Designing a minibinder against a Neisseria adhesin

The target was an adhesin from Neisseria, or possibly one domain of it. The site consisted largely of loops and short helices, with charged side chains, exposed tyrosines and a glycine-containing loop. The binder was a helical protein of 93 residues. All structures and effects on binding described here were computed, not measured.

Target sequence: MIAACATHIPASGFYADESYAKRSEGYDWVGIDIAQIDREHYRVTVNSRSDTNRPTCSGNFTARVVGRDTLQVDSEQGPFQLVFGKDSLTIDSEEDDRILYYFCRGGASLIGEYHKFR

Starting binder sequence: KKYRARRKRLKKFRKSLREEQADILEKILDDMLKEMGFDPDDRFDRAIFYELLDKSSDVISIEDLKELIELFVKDKEAYKKKLKELVEKLKNQ

Predicted structure:
């Protein structure tokens, strides 16, 4: 029995790019907070460096569980997925990756791997 | 595939910059947007352009962007010249 018993999605967590550990040195970073709302839904919040008036990336989404290791956000700009590993998550879109630039500025995007910090 | 790796190059480059240089990069990209005929305050226009730029590594390299950052600070006339040259390359691909 793997579908119901083998979920790899924690009830809560904070995941960030590799620059998060250097945030006190002035490096830019993006982080992803997840918090389970109910059995099938999560709150997904995009955080980034807060020392400017214009955050690198931002977003606040409701995501649905669509697989053992996968959340899907159905944003107005199209769907994208968070795929969880042991101590990481990866954001991408199977449909159209353009939307992953929409929530960011300055050449940033949500695309890529984030490592668990909490 | 090569396109997937290119989709992250701007993000990786931005993450390698301290905030001051990241702010300069943002101003440079806004200037490129304007030269391309996009509105840098429009989220759709930005998304289209960033995707295009990420996927155009054969036309504009990360090294080009590093040079623009240097010129932005040290030589505004050279900066404007190089910026326009790179934008023309994007338009002609």
């Amino acid at each position: 029995m793997i579908a119901a018993c083998a979920t790899h999605i924690p009830a809560s967590g904070f995941y960030a790019d590799e620059s998060y550990a250097k945030r006190s040195e002035g490096y830019d970073w993006v982080g992803i907070d997840i918090a389970q709302i109910d059995r099938e839904h999560y709150r997904v919040t995009v955080n980034s460096r807060s020392d400017t008036n214009r955050p690198t990336c931002s977003g606040n989404f409701t995501a649905r569980v669509v697989g053992r290791d996968t959340l899907q956000v159905d944003s107005e700009q199209g769907p994208f997925q968070l795929v969880f590993g042991k101590d990481s998550l990866t954001i991408d879109s199977e449909e159209d990756d353009r939307i992953l630039y929409y929530f960011c500025r300055g050449g940033a995007s949500l695309i890529g791997e984030y490592h668990k910090f909490r | 595939k090569k396109y997937r790796a290119r989709r992250k190059r701007l993000k990786k480059f931005r993450k390698s910059l301290r905030e001051e240089q990241a702010d300069i990069l943002e101003k440079i990209l806004d200037d490129m947007l304007k030269e391309m005929g996009f509105d840098p305050d429009d989220r759709f226009d930005r998304a289209i352009f960033y995707e295009l730029l990420d996927k155009s590594s054969d036309v504009i390299s990360i090294e080009d962007l590093k040079e623009l950052i240097e010129l932005f600070v040290k030589d505004k006339e050279a900066y404007k010249k190089k910026l326009k040259e790179l934008v023309e390359k994007l338009k002609n691909q």

In the starting model, the binder's basic N-terminal region reached target D28, D92 and D97. Its second helix faced target R49, R54 and R105, and its third lay along target R98, Y101 and Y102. Each variant was made from the best design so far and compared with it.

The first variant, K11P/L17H/E26D, was strongly disfavored by the calculation. It had no reliable docked pose, so its contacts could not be read. Binder K11 had hydrogen-bonded to target S109, I111 and Y114, and binder E26 had paired with target R54 and R105. Proline may have disturbed the first helix, but the edits could not be separated.

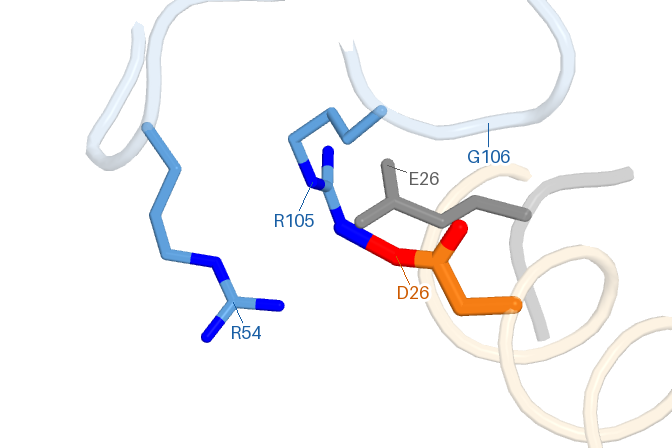
E26D is shown with target R54, R105 and G106, with the old side chain gray, the new one orange and target residues blue. Only one of the repeated predictions is pictured each time, with dashes for its possible hydrogen bonds; the text goes by what most predictions agree on, which may be fewer bonds.

L17M/E26A left predicted binding about the same and was not kept. Methionine, like leucine, only grazed the target, while alanine gave up both salt bridges to target R54 and R105. Those bridges were apparently dispensable here, unless the methionine somehow compensated.

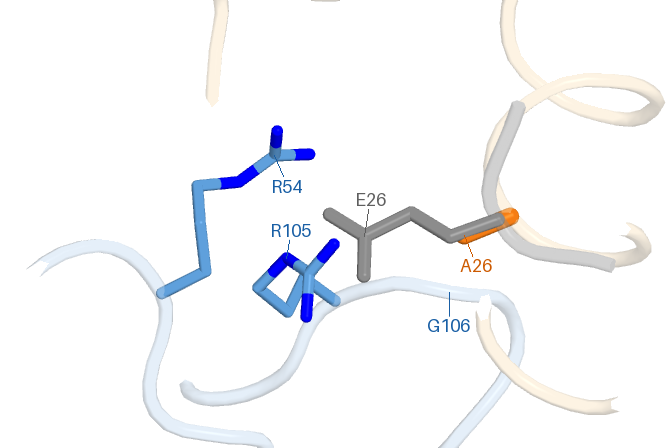
E26A is shown with target R54, R105 and G106.

R43P was predicted to strengthen binding and became the best design so far. The arginine had hydrogen-bonded to the backbone of target Y102. Proline lost that bond but still packed against the tyrosine, and binder D23 gained a salt bridge to target R49. Proline often suits the start of a helix, and may have steadied the third one.

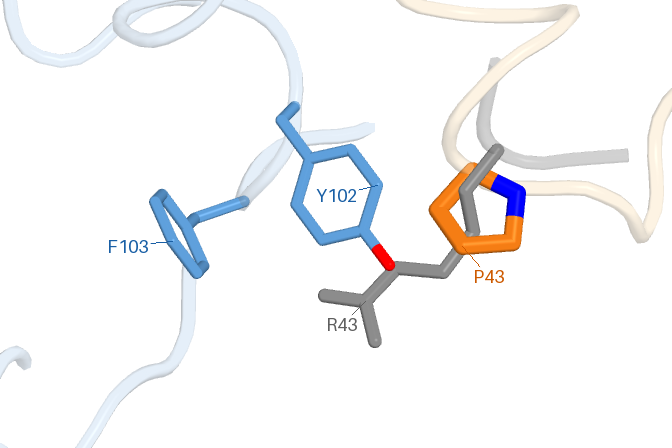
R43P is shown with target Y102 and F103.

The calculation strongly disfavored Y50E. The binder's tyrosine had rested against target Y101 and R105 through G107, hydrogen-bonding to the G106 backbone. Glutamate offered only a bond to the G107 backbone. Glycines leave a loop's backbone exposed, and a broad ring probably covered it better than a carboxylate could.

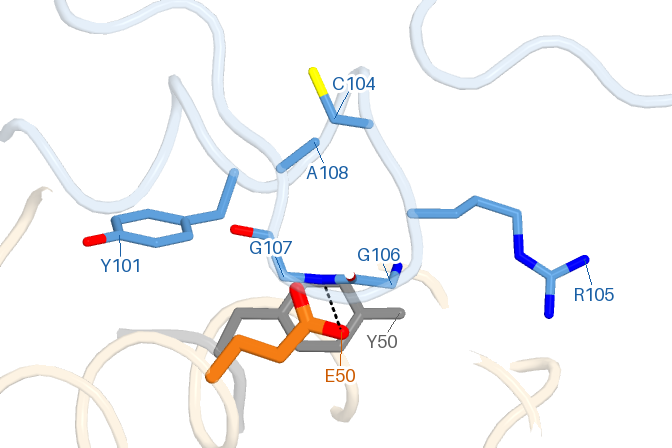
Y50E is shown with target Y101 and the C104 to A108 loop.

R4L/E26D was predicted to weaken binding. Leucine lost the arginine's salt bridge to target D92 and found no lasting replacement. The aspartate lost the bridges to target R54 and R105, only brushing R54 and G106. Either edit could have contributed.

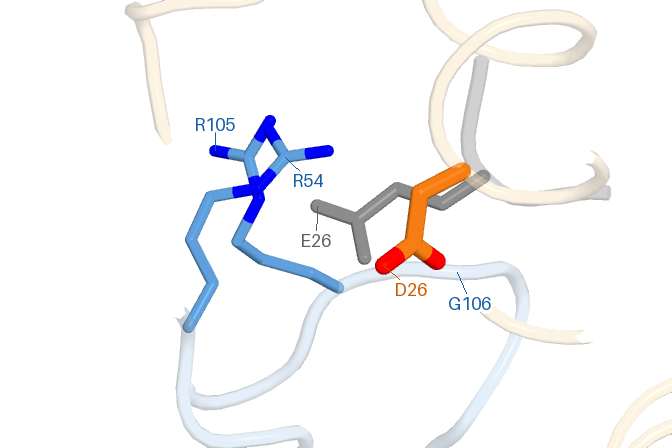
E26D is shown with target R54, R105 and G106.

With I48T, predicted binding was essentially unchanged, and the edit was dropped. Isoleucine had packed against target R98, which the smaller threonine hardly reached. Binder F44 and A47 took up contact with that arginine, perhaps making up the difference.

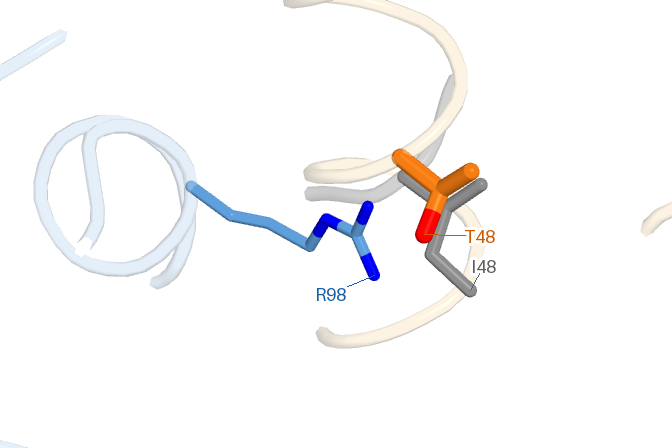
I48T is shown with target R98.

E26D on its own was disfavored by the calculation. One methylene shorter than glutamate, aspartate again failed to pair with target R54 and R105. Since the alanine variant had lost the same bridges without penalty, reach was not the whole explanation. Aspartate's poorer fit within a helix may also have mattered.

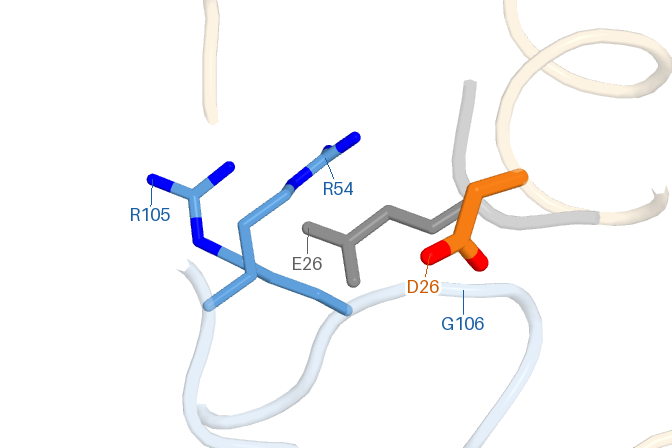
E26D is shown beside target R54, R105 and G106.

S16P/F44Y/E51L was favored by the calculation, and all three edits were carried forward. Proline packed against target Y27, which serine had scarcely reached, and the new tyrosine added target Q77 to the existing Y102 contact. Binder E51 had paired with target R98 but sat close to the acidic D96 and D97. Leucine gave up both the bridge and the likely repulsion, packing against target D97, R98 and Y101. No single edit could be credited.

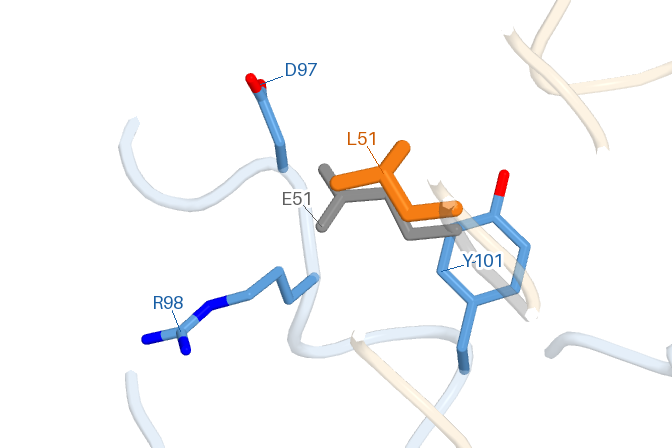
E51L is shown with target D97, R98 and Y101.

Y50E, made in this new background, was predicted to weaken binding. Glutamate touched target Y101 and bonded to the G107 backbone, but lost the tyrosine's packing along R105 through G107. Binder D30 also lost a salt bridge to target R105. Again the loop seemed to need the ring.

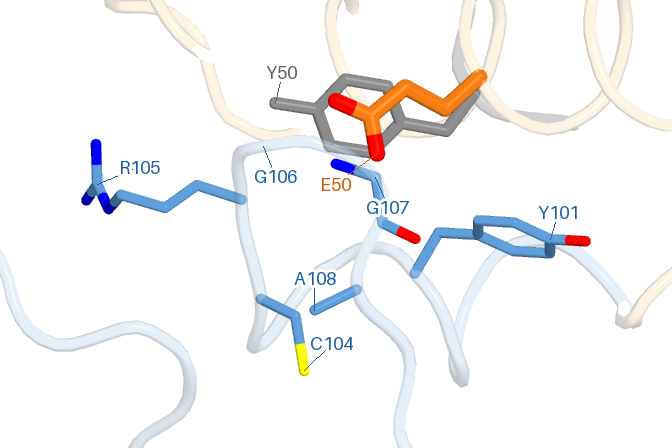
Y50E is shown against target Y101 and C104 through A108.

E26D/L51R was predicted to strengthen binding, making it the best design so far. Arginine kept the packing against target R98 and Y101 and added a salt bridge to D97, a sensible match for an acidic patch. This time the aspartate held both bridges to target R54 and R105 and added a hydrogen bond to the G106 backbone. Since E26D alone had been disfavored earlier, either the arginine carried the gain or the altered background suited aspartate better.

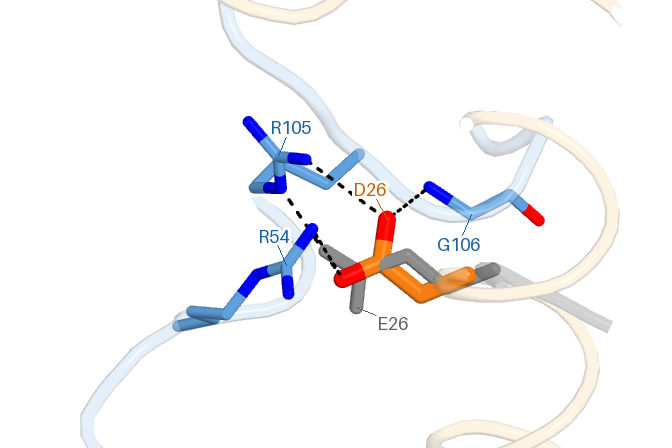
E26D is shown with target R54, R105 and G106.

The calculation disfavored K15R/P16L. Arginine formed salt bridges to target D17 and E18, which lysine had only skimmed, but leucine lost the proline's packing against target Y27. Nearby, binder E19 lost contacts with target G26, Y27 and R49. The new charge pairs may not have repaid a less well seated binder loop.

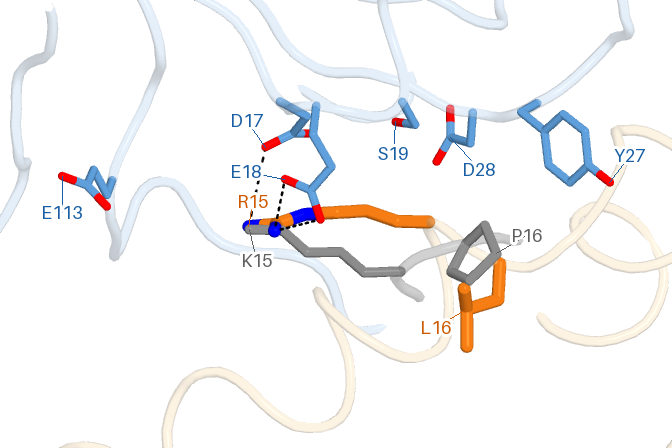
K15R and P16L are shown with target D17, E18, S19, Y27, D28 and E113.

R14A/D23E/A47L was predicted to weaken binding greatly. Binder R14 had paired with target D28, bonded to the G106 backbone and packed on A108, and alanine did none of this. Glutamate at 23 lost the bridge to target R49, while leucine at 47 touched target R98 and Y101 instead of Y101 and Y102. The whole binder shifted, and any of the edits could have been responsible.

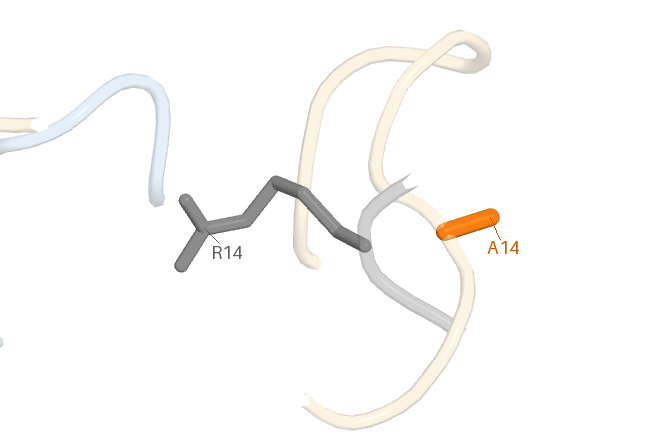
R14A is shown with the old binder laid onto the new pose, with no target residue close enough to draw.

D54E was strongly disfavored by the calculation. The binder's aspartate had both packed against and hydrogen-bonded to target Y101, whereas glutamate made only glancing contact with Y101 and G107. Binder R14 also lost its hold on target G106 and A108. With charge unchanged, side-chain length was the likely cause.

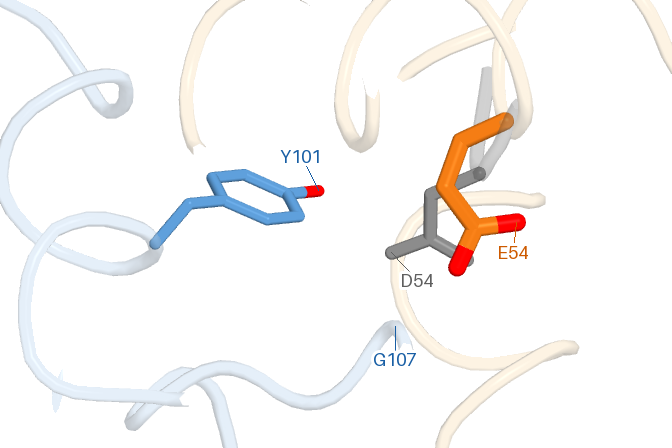
D54E is shown with target Y101 and G107.

E19I made no appreciable difference to predicted binding and was not kept. Isoleucine preserved the main-chain hydrogen bond to target G26 and packed against G26, D28 and R49. It lost the Y27 contact and a hydrogen bond to R49, but also removed a negative charge near target D51. These effects may have cancelled.

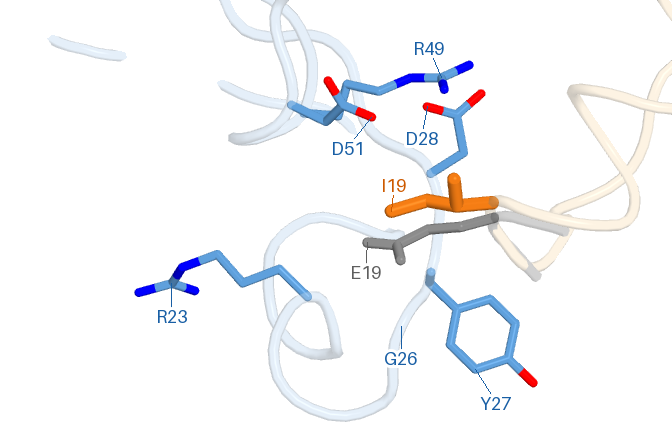
E19I is shown with target R23, G26, Y27, D28, R49 and D51.

P16E/Y44F/Y50E was predicted to weaken binding. Glutamate at 16 lost the packing against target Y27, while phenylalanine kept the contacts with target Q77 and Y102. Glutamate at 50 bonded to the backbone of target G106 and G107 but lacked the ring's packing. That fitted the earlier Y50E variants, though the loss of the proline may have contributed.

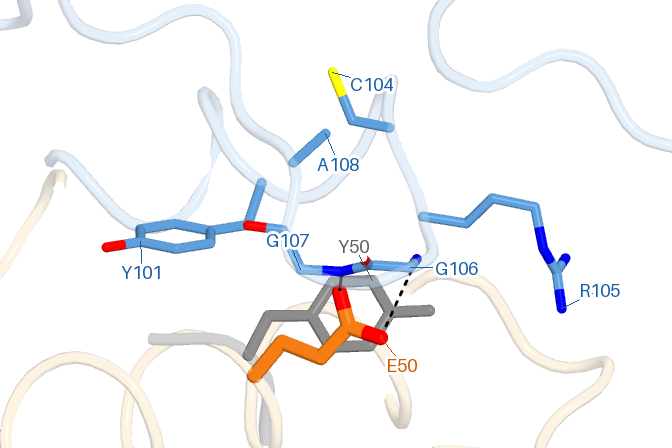
Y50E is shown beside target Y101 and the C104 to A108 loop.

For Y50K, the calculation predicted much weaker binding. Lysine hydrogen-bonded to the backbone of target Y101, C104, G106 and A108 and retained some packing, but the binder shifted and its R14 lost the bridge to target D28. Extra hydrogen bonds apparently could not replace the tyrosine's shape.

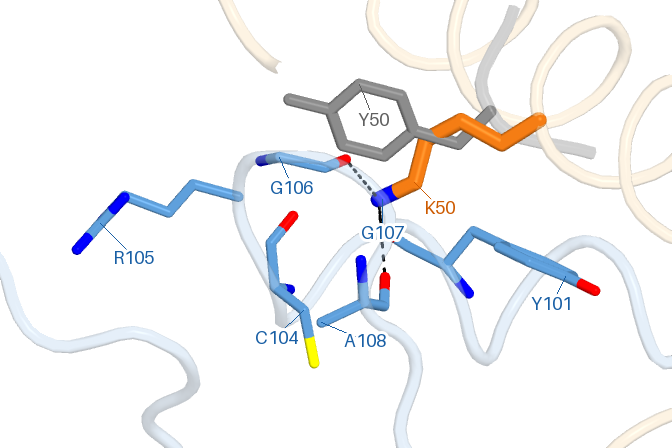
Y50K is shown with target Y101 and C104 through A108.

E20N/K27Y was strongly disfavored by the calculation. The original side chains had only brushed target G26 and R54, respectively, and neither replacement made a lasting contact. Binder P16 and E19 lost their packing against target Y27, but the contacts at the edited positions did not explain so large an effect.

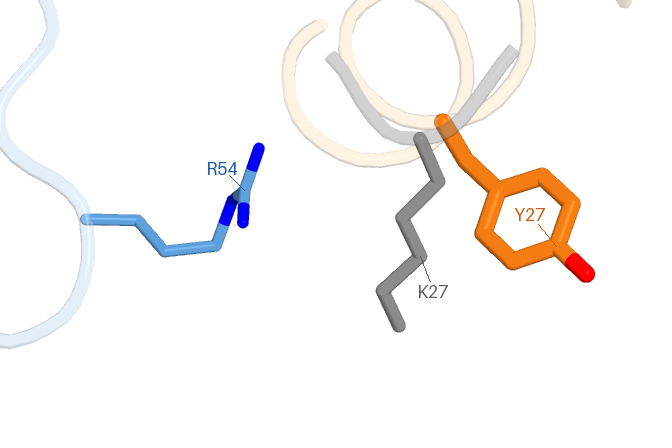
K27Y is shown with target R54.

The best design overall came from the E26D/L51R variant and differed from the start by S16P/E26D/R43P/F44Y/E51R. It was predicted to bind much more strongly than the starting design, with a confidently modelled interface.

Final binder sequence: KKYRARRKRLKKFRKPLREEQADILDKILDDMLKEMGFDPDDPYDRAIFYRLLDKSSDVISIEDLKELIELFVKDKEAYKKKLKELVEKLKNQ

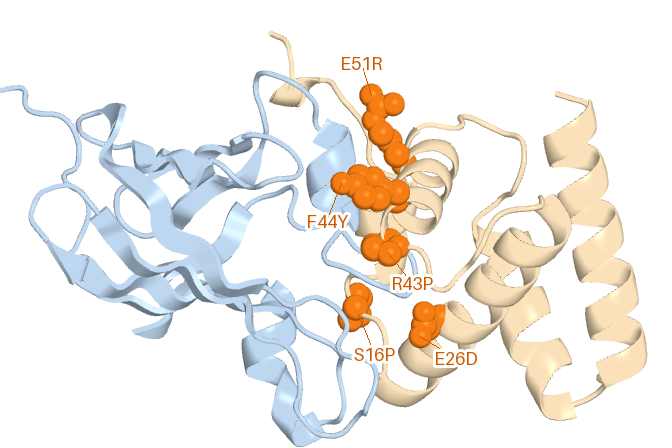
The final complex is shown with the target pale blue, the binder pale orange and side chains that differ from the start as orange spheres.

The predictions favored a binder built around target Y101 and the R105 to A108 loop. The clearest preferences were for tyrosine at binder position 50, lying across that surface, and a short aspartate at 54, bonded to target Y101. Proline was favored at binder 43, against target Y102, where a small A47 and an aromatic residue at 44 also packed. Less certainly, because they changed alongside other edits, the predictions favored arginine at binder 14 for target D28 and G106, proline at 16 for target Y27, and leucine or arginine rather than glutamate at 51, near target D97.

Acidic binder residues at 23, 26 and 30 faced the target's arginines in the final model, although the preference at 26 depended on context. Binder positions 19 and 48 tolerated the substitutions tried. The calculations argued for avoiding glutamate or lysine at 50 and a longer acid at 54, and for caution in changing 11, 14, 20 and 27. New salt bridges or hydrogen bonds were not enough to improve predicted binding when packing against the target's tyrosines and glycine loop suffered.